Antibody Binding to Catechol 2,3-Dioxygenase: A Walk Through the Substitutions

Our target is catechol 2,3-dioxygenase from the Terrabacteria group: MNITHASFVTLPVADQDRALRFYTEVLGFEVTADLDMPQGRWLQVAPKGAQTVFTLSGPGMGRGSGGVPREGGAEPGTTRGIMLVTTDVDADCERLAQAGVSVQGPDDLPWGRMAGFQDPDGNGLMLLTEAAQ
The starting antibody Fv has a heavy chain (HC) and a light chain (LC), each numbered sequentially: VH: EVQLQESGPSLVKPSQTLSLTCSVTGDSIIFGVLSWIRKFPGNKLEYMGYILFFGITVYHPSLKSRISITRDTSKNQYYLQLNSVTTEDTATYYCARLGRDYWGQGTSVTVSS VL: DIVLTQSPATLSVTPGDSVSLSCRASQSLGNRLHWYQQKSHESPRLLIKYASELLSGIPSRFSGSGSGTDFTLSINSVETEDFGMYFCQQMYSSLLTFGGGTKLEIK

In silico complex, binder last:
């Protein structure tokens, strides 16, 4: 097998501009792509220097000509299981709270110190400062 | 203020299933990690297991065949189910948030015919 | 399973005495050991996390030390509200375990 890395993960969002503001202004991600495509806006963000990026996928569900849905699009806010490594989960949680984001945690767990929150569309994101050693 | 409260029967007959509910107020459980812990007569604590935000569970090996920990995020509740109970399951049962010092008040359960 | 052995099982003291409670692990935990207090008719209360980190609101007469396999909870000048059970708990393995407990009682 010659796989080297994951290219992107999709985050379904109802409003791409609102999501873009959250990921760039609150989370500090960079825009890695913002293109007008025939099928809709192709919008990607990532932490600086990250190899894997996040596609902020808009509501059209990939609809084709005549409004017929293409293959099953995801409902906005349905992504879960995104774990973001941070060097300081406590500072990040303070920043999120200052931005009006409800944060659960941080909690001390066997694999590290972890917190969770949702983006404006309800997608679940987690922060992890990994355990020492 | 986050609060946890256990509820369920105080008396269960041998061979029946013990079912307990942990109700959480003051915070959402979406990203919470919740534990069930019990204290036996004689002041011994047992970590029964816990449930992660993905629904992944970790159970004490001695309970693995009989225990189920589940949750309902829309009701903000966690559940413990312990099958085929015996008198040795008589204990005070606690729900607690793993990694934070949030505990329910405990509920006493007696298994007796 | 990681086994935590607490000693002594019971410690009888007079208020004002200073005491040390032992917790020994069956394998190295680094510093991933926590101490809980449980008074009669109360839920457990976290005193110390990561062997030596005293939680906010816990009296400074409590302290923790140790790493690896040997851990100690110390109480300088025991007060009447300190009597009860003390448990260590490891957070090294995903299969969490408690020690057998030490009962601190009035002499």
């Amino acid at each position: 097998m010659n796989i080297t890395h994951a290219s992107f993960v999709t985050l379904p969002v109802a409003d791409q501009d609102r999501a873009l503001r959250f990921y760039t202004e609150v989370l500090g991600f960079e825009v890695t792509a913002d293109l007008d495509m025939p099928q809709g806006r192709w919008l990607q963000v990532a932490p600086k220097g990250a190899q894997t990026v996040f596609t902020l996928s808009g509501p059209g569900m990939g609809r084709g000509s005549g409004g017929v849905p293409r293959e099953g699009g995801a409902e906005p806010g349905t992504t879960r299981g995104i774990m973001l490594v941070t060097t300081d989960v406590d500072a990040d949680c303070e920043r999120l709270a200052q931005a009006g984001v409800s944060v659960q945690g941080p909690d001390d767990l066997p694999w590290g110190r972890m917190a969770g929150f949702q983006d404006p569309d309800g997608n679940g994101l987690m922060l992890l400062t990994e355990a020492a050693q | 203020e986050v609060q946890l409260q256990e509820s369920g029967p105080s008396l269960v007959k041998p061979s029946q299933t013990l079912s307990l509910t942990c109700s959480v107020t003051g915070d959402s459980i979406i990203f919470g990690v919740l534990s069930w812990i019990r204290k036996f007569p004689g002041n011994k604590l047992e970590y029964m297991g816990y449930i992660l935000f993905f629904g992944i569970t970790v159970y004490h090996p001695s309970l693995k065949s009989r225990i189920s920990i589940t949750r309902d995020t829309s009701k903000n509740q966690y559940y413990l189910q312990l099958n085929s109970v015996t008198t040795e399951d008589t204990a005070t049962y606690y729900c607690a948030r793993l990694g934070r010092d949030y505990w329910g008040q405990g509920t006493s359960v007696t298994v007796s015919s | 399973d990681i086994v935590l052995t607490q000693s002594p099982a019971t410690l009888s003291v007079t208020p004002g005495d200073s005491v040390s409670l032992s917790c020994r692990a069956s394998q190295s935990l680094g510093n991933r050991l926590h101490w809980y207090q449980q008074k009669s008719h109360e839920s457990p209360r976290l005193l110390i996390k990561y062997a030596s980190e005293l939680l906010s609101g816990i009296p400074s007469r409590f302290s923790g030390s140790g790493s690896g396999t040997d851990f100690t909870l110390s109480i300088n000048s025991v007060e009447t509200e300190d009597f009860g059970m003390y448990f260590c708990q490891q957070m090294y393995s995903s299969l969490l375990t408690f020690g057998g407990g030490t009962k601190l009682e009035i002499k």
Every structure and binding effect described here is a computed estimate, and only experiments could confirm it.

1. The first candidate carries two substitutions, HC Phe31→Leu in CDR-H1 and LC Met91→Val in CDR-L3. It is predicted to bind much worse, so the incumbent stays. In the incumbent, HC Phe31 lies against target Gln104, Gly116, Phe117, Gln118, Gly124 and Met126, and its backbone hydrogen-bonds to Gln104. LC Met91 covers target Leu109 and Pro110. The model finds no reliable pose for the candidate, so its new contacts are unknown. One plausible reading is that both smaller side chains fill their sites less well.

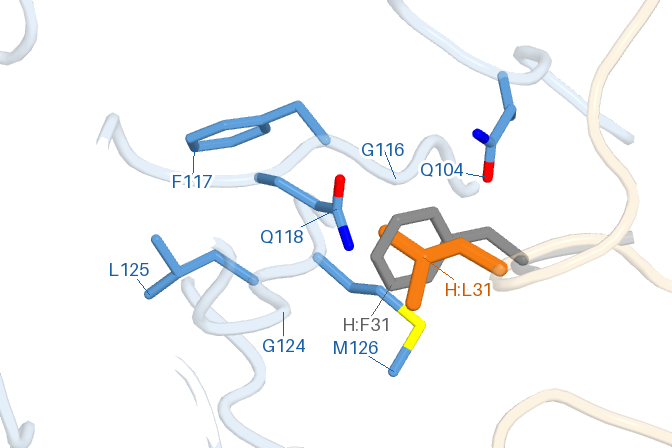
HC Phe31→Leu near target Gln104, Gly116, Phe117, Gln118, Gly124, Leu125 and Met126, with the old side chain gray, the new one orange and the target's residues blue. In every panel, a dashed line is a polar contact in that particular model; only those that persist from model to model count as bonds in the text.

2. Next come two neighbors in CDR-H3, HC Leu98→Tyr and HC Gly99→Tyr. The pair is expected to reduce affinity severely, and neither is kept. Before the change, HC Leu98 rests on target Leu109, while HC Gly99 shares a backbone-to-backbone hydrogen bond with target Asp108. Again there is no dependable pose to inspect. Two bulky rings may simply be too much for this spot, though the candidate can't tell us which one hurts more.

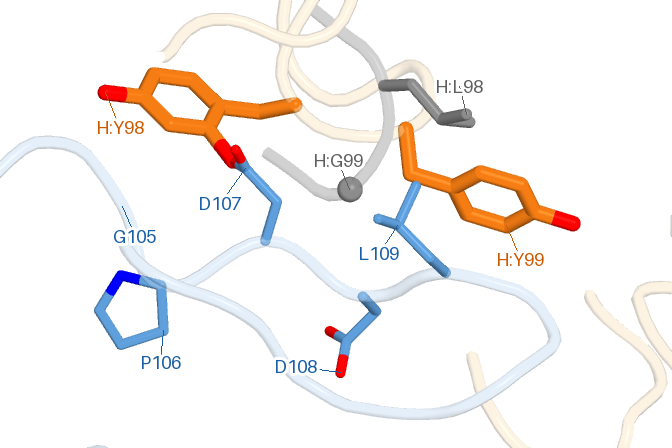
HC Leu98→Tyr and HC Gly99→Tyr near target Gly105, Pro106, Asp107, Asp108 and Leu109.

3. This candidate combines HC Phe31→Leu with two CDR-L3 substitutions, LC Met91→Gly and LC Tyr92→Phe. It too is predicted to bind far worse than the incumbent, which remains in place. HC Phe31 and LC Met91 give up the contacts we have already met, whereas LC Tyr92 only grazes target Pro110 to begin with. The pose is unreliable here as well. Lost hydrophobic bulk is a reasonable suspicion, but the three effects can't be separated.

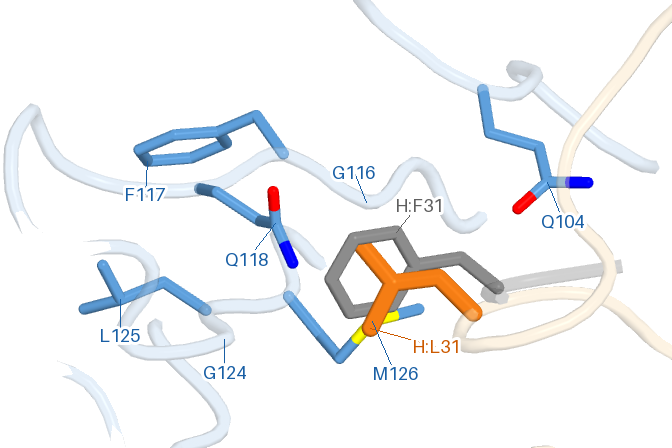
HC Phe31→Leu near target Gln104, Gly116, Phe117, Gln118, Gly124, Leu125 and Met126.

4. Now three loops change at once: HC Phe31→Asn in CDR-H1, HC Arg97→Lys in CDR-H3 and LC Tyr50→Asp in CDR-L2. The candidate is predicted to bind worse, and the incumbent holds. Originally, HC Arg97 forms a salt bridge with target Asp107, and LC Tyr50 both packs against and hydrogen-bonds to target Asp108. The new pose can't be trusted. Still, placing a negative LC Asp50 beside a negative target Asp108 probably doesn't help.

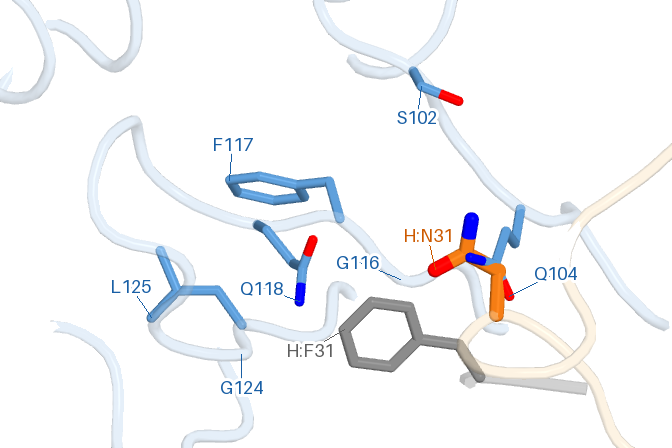
HC Phe31→Asn, laid onto the earlier design's pose, near target Ser102, Gln104, Gly116, Phe117, Gln118, Gly124 and Leu125.

5. Here we have HC Asp27→Thr in CDR-H1 and LC Tyr50→His in CDR-L2. Predicted binding is about the same, so neither substitution is carried forward. HC residue 27 brushes target Gln104 before and after. LC His50 loses the hydrogen bond to target Asp108 but still packs on it, and that remaining contact may be why so little changes.

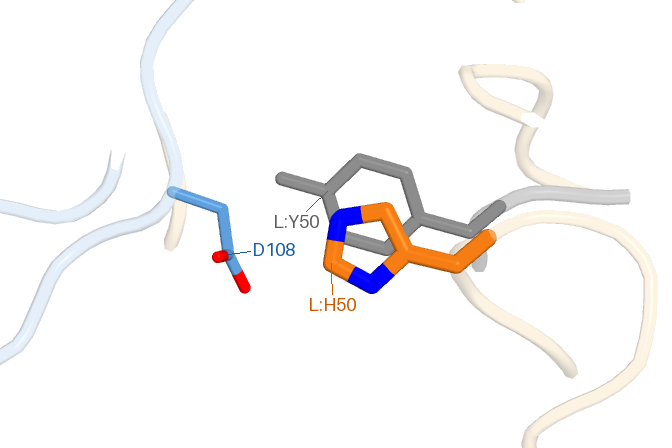
LC Tyr50→His near target Asp108.

6. The next pair is HC Ile30→Glu in CDR-H1 and HC Leu98→Met in CDR-H3. This candidate is predicted to bind better, and with both substitutions it becomes the incumbent. HC Ile30 makes only glancing contacts with target Arg80, Gln104 and Gln118. HC Glu30 packs on Arg80, forms a salt bridge with it and hydrogen-bonds to Gln118. HC Met98 still covers target Leu109, although the HC Gly99 backbone bond to Asp108 disappears. Pairing opposite charges at Arg80 likely helps, but the two substitutions are not tested apart.

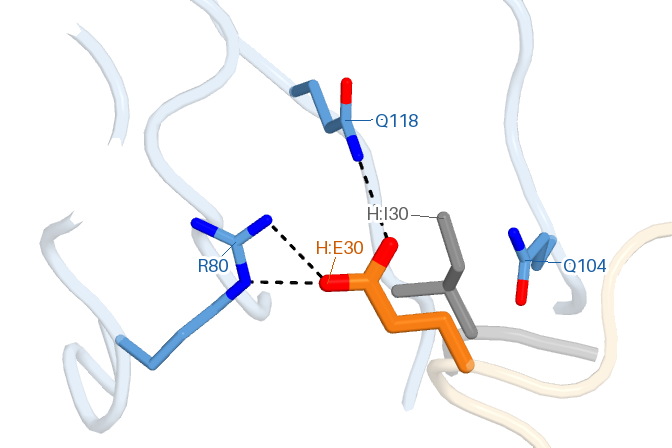
HC Ile30→Glu near target Arg80, Gln104 and Gln118.

7. Against that new incumbent we try HC Tyr50→His in CDR-H2 and LC Tyr92→Arg in CDR-L3. Affinity is expected to stay roughly level, and the incumbent is unchanged. HC Tyr50 packs on target Trp111, and HC His50 loses that contact. Meanwhile LC Arg92 gains a hydrogen bond to target Gln133, and the HC Gly99 backbone bond to Asp108 returns. These gains and losses may roughly cancel.

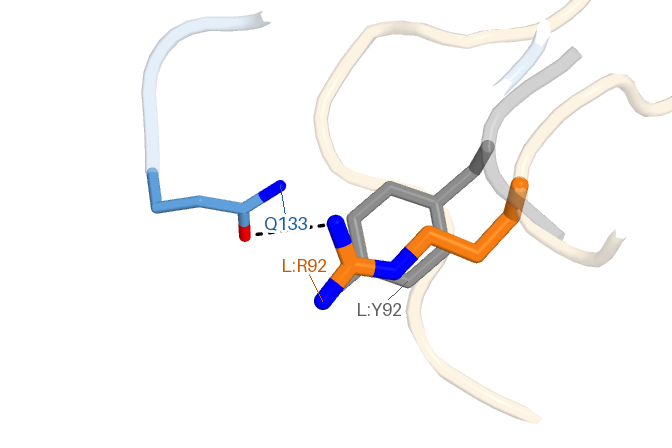
LC Tyr92→Arg near target Gln133.

8. This candidate pairs HC Met98→Asn in CDR-H3 with LC Arg32→Val in CDR-L1. It is predicted to bind worse, so both substitutions are dropped. HC Asn98 no longer covers target Leu109 and merely skims Asp108. LC Val32 gives up a side-chain hydrogen bond to the backbone of target Pro110, and HC Arg100 loses its salt bridge with Asp107. Polar HC Asn98 is probably a poor match for greasy Leu109, but LC Val32 may share the blame.

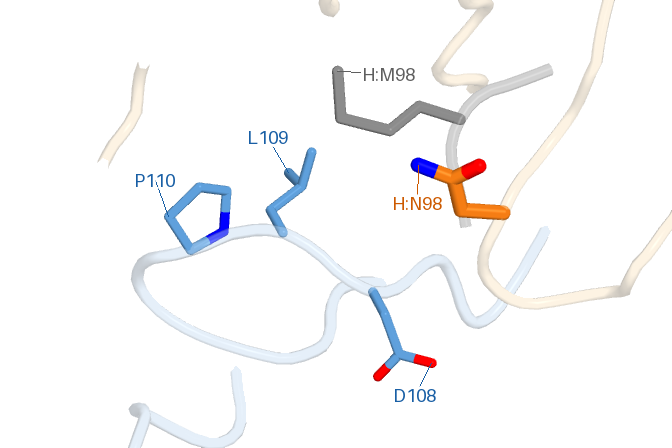
HC Met98→Asn near target Asp108, Leu109 and Pro110.

9. Three larger hydrophobic side chains arrive together: HC Ser28→Ile and HC Val33→Phe in CDR-H1, and HC Gly99→Ile in CDR-H3. The trio is expected to reduce affinity, and the incumbent survives. Each new side chain does gain packing: HC Ile28 on target Gln104, HC Phe33 on Asp107 as well as Leu109, and HC Ile99 on Asp108. Yet HC Met98 loses Leu109, and the salt bridges from HC Arg100 to Asp107 and from LC Lys49 to Asp108 vanish. The lost charge pairs may outweigh the extra bulk.

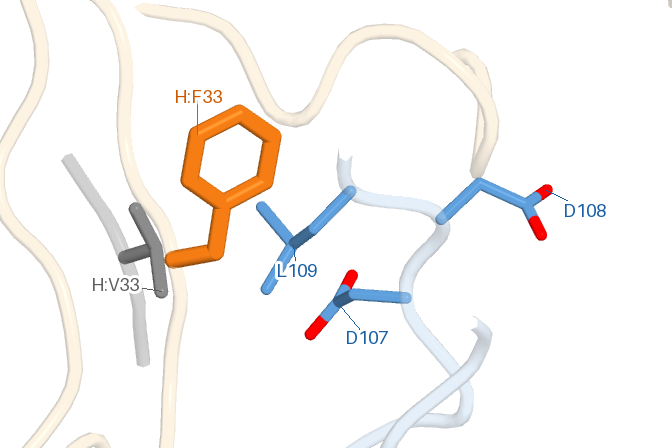
HC Val33→Phe near target Asp107, Asp108 and Leu109.

10. We return to two familiar positions with HC Phe31→His and HC Gly99→Leu. Predicted binding is worse, and the incumbent stays. The whole pose shifts: HC His31 touches target residues 102 to 105 and 107 only lightly, HC Leu99 packs on Asp108, and HC Glu30 loses both Arg80 and Gln118. Some new contacts form, including LC Arg32 against target Ala131. A more polar ring at HC 31 may anchor less firmly, though HC Leu99 could equally drive the shift.

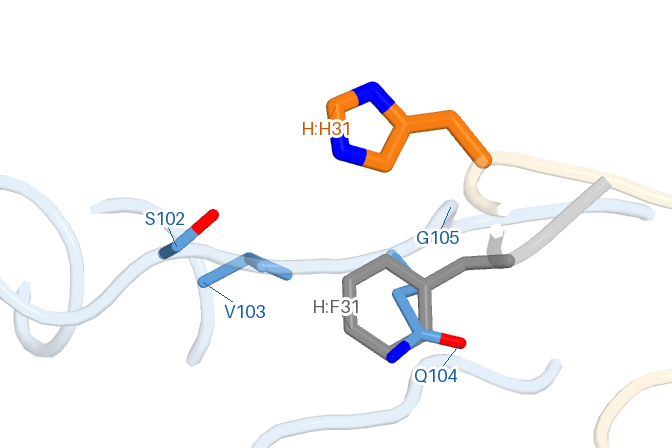
HC Phe31→His, with the old binder laid onto the new pose, near target Ser102, Val103, Gln104 and Gly105.

11. The next three are HC Asp27→Asn in CDR-H1, HC Tyr50→Pro in CDR-H2 and LC Met91→Thr in CDR-L3. Together they are predicted to bind much worse, and none is kept. In the incumbent, HC Tyr50 packs on target Trp111, and LC Met91 covers Asp108, Leu109 and Pro110. With no believable pose, the individual effects stay hidden. Losing the bulk of both Tyr and Met is one likely contributor.

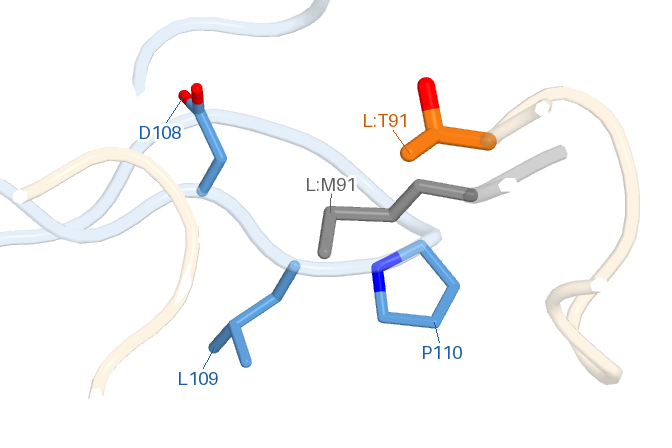
LC Met91→Thr near target Asp108, Leu109 and Pro110.

12. Two aromatic substitutions follow, HC Gly32→Phe in CDR-H1 and HC Tyr50→Phe in CDR-H2. The candidate is predicted to bind about as well as the incumbent, which keeps its place. HC Phe32 now packs on target Gln104, and HC Phe50 stays on Trp111. Elsewhere, HC Asp27 and the HC Ser28 backbone gain hydrogen bonds to Gln104, while HC Phe31 loses Gln118 and HC Arg100 loses its packing on Asp107. The contacts alone don't explain why the gains bring no clear benefit.

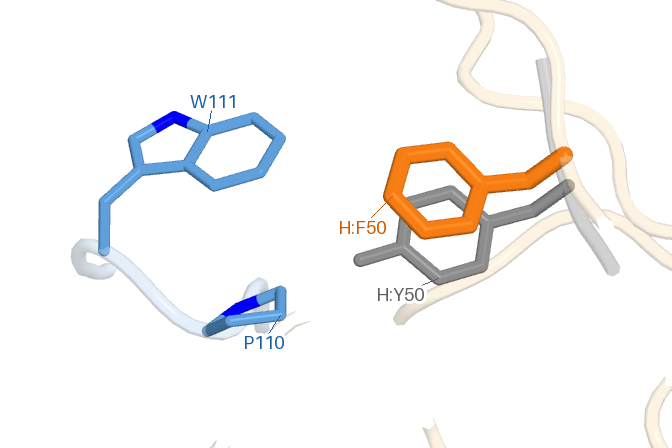
HC Tyr50→Phe near target Pro110 and Trp111.

13. Now HC Phe54→Glu in CDR-H2 joins HC Met98→Leu in CDR-H3. The effect on affinity is expected to be negligible, and the incumbent remains. HC Phe54 packs on target Arg80, Gly81 and Met126; HC Glu54 swaps that for a side-chain hydrogen bond to the Gly81 backbone. HC Leu98 still covers Leu109. HC Arg100 trades its Asp107 salt bridge for a hydrogen bond to the Pro106 backbone. The exchanges look roughly even.

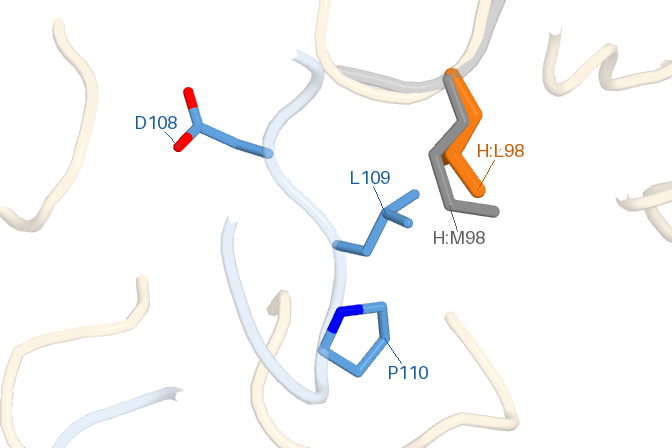
HC Met98→Leu near target Asp108, Leu109 and Pro110.

14. Here HC Phe54→Tyr in CDR-H2 comes with LC Tyr92→Lys in CDR-L3. Once more, predicted binding barely differs, and nothing is carried forward. HC Tyr54 keeps target Arg80 and Gly81, adds a hydrogen bond to the Gly81 backbone and loses Met126. LC Lys92 has no lasting contact, but the residue it replaces only brushes Pro110, so little seems to be at stake there.

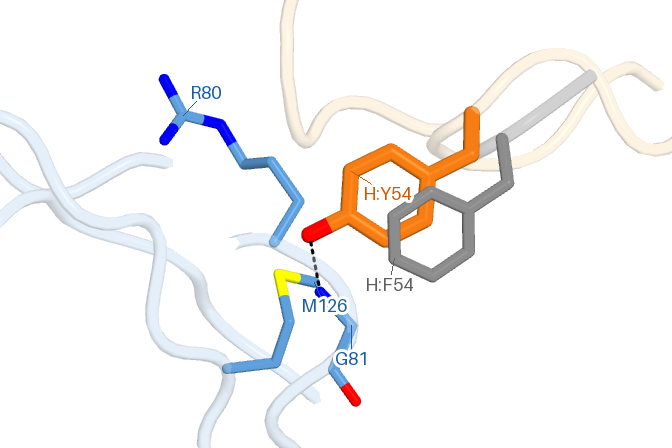
HC Phe54→Tyr near target Arg80, Gly81 and Met126.

15. Both of the next substitutions sit in CDR-H1: HC Gly32→Ala and HC Leu34→Trp. The candidate is predicted to bind better, and it takes over as the incumbent with both. Neither new side chain explains this directly, since HC Ala32 only grazes target Asp107 and HC Trp34 has no steady target contact. Around them, HC Asp27 packs on Gln104, the HC Ser28 backbone hydrogen-bonds to it, and HC Phe31 reaches Arg80, at the cost of Phe117 and the HC Glu30 bond to Gln118. Any benefit may therefore be indirect.

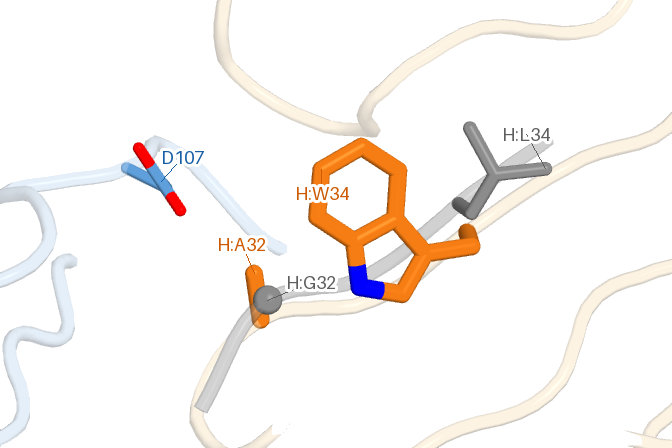
HC Gly32→Ala and HC Leu34→Trp near target Asp107.

16. Three consecutive CDR-H2 positions change: HC Leu52→Asp, HC Phe53→Tyr and HC Phe54→Asp. This candidate is predicted to bind far better and becomes the incumbent with all three. HC Tyr53 keeps target Met83, Met114 and Met126, then adds packing and a hydrogen bond to Trp111. HC Asp52 gives up Trp111, and HC Asp54 barely meets Gly81. An aromatic ring that can also hydrogen-bond plausibly suits this patch, but the contacts don't show what the two Asp residues contribute.

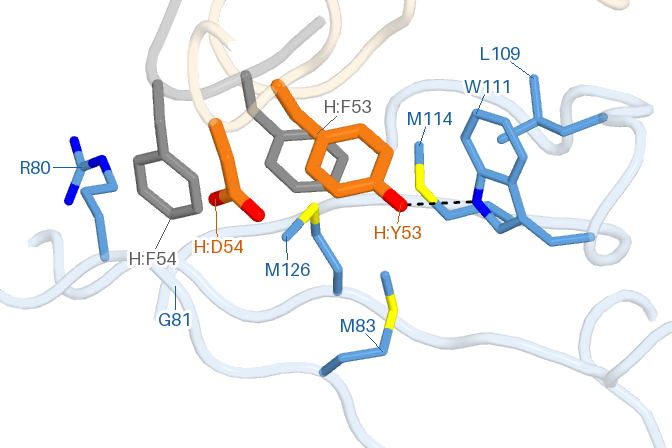
HC Phe53→Tyr and HC Phe54→Asp near target Arg80, Gly81, Met83, Leu109, Trp111, Met114 and Met126.

That last candidate is the overall best, predicted to bind far better than the start. It carries HC Ile30→Glu, Gly32→Ala, Leu34→Trp, Leu52→Asp, Phe53→Tyr, Phe54→Asp and Leu98→Met, with the light chain unchanged: VH: EVQLQESGPSLVKPSQTLSLTCSVTGDSIEFAVWSWIRKFPGNKLEYMGYIDYDGITVYHPSLKSRISITRDTSKNQYYLQLNSVTTEDTATYYCARMGRDYWGQGTSVTVSS VL: DIVLTQSPATLSVTPGDSVSLSCRASQSLGNRLHWYQQKSHESPRLLIKYASELLSGIPSRFSGSGSGTDFTLSINSVETEDFGMYFCQQMYSSLLTFGGGTKLEIK

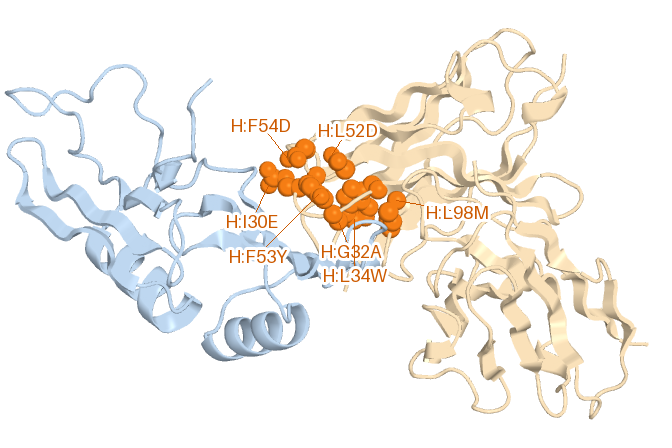
The whole final complex, with the target pale blue, the binder pale orange and the side chains that differ from the start shown as orange spheres.

So what does this target want from a binder? On the heavy chain, the predictions favor Phe at 31, against Gln104 and the neighboring strands; Leu, Asn and His all appear in weaker candidates, though never alone. They favor Glu at 30 to pair with target Arg80, and Tyr at 53 to meet the methionines and Trp111. At 98, Leu or Met suits Leu109, while Asn and Tyr appear only in losing combinations. Gly99 is best left small, since Tyr, Ile and Leu all accompany losses. HC 50 accepts Tyr, Phe or His, but Pro appears in a much weaker candidate. HC 54 is tolerant, and its Asp arrives with a large gain it can't claim alone.

Target Asp107 and Asp108 call for positive partners, here HC Arg97, HC Arg100 and LC Lys49. On the light chain, the predictions favor keeping Met91 over Val, Gly or Thr, and Tyr or His over Asp at 50. LC 92 matters less, as Arg and Lys change little. Above all, avoid shrinking the hydrophobic anchors, crowding HC Gly99 or setting negative charge beside the target's aspartates. Because nearly every lesson comes from combined substitutions, each deserves a test on its own.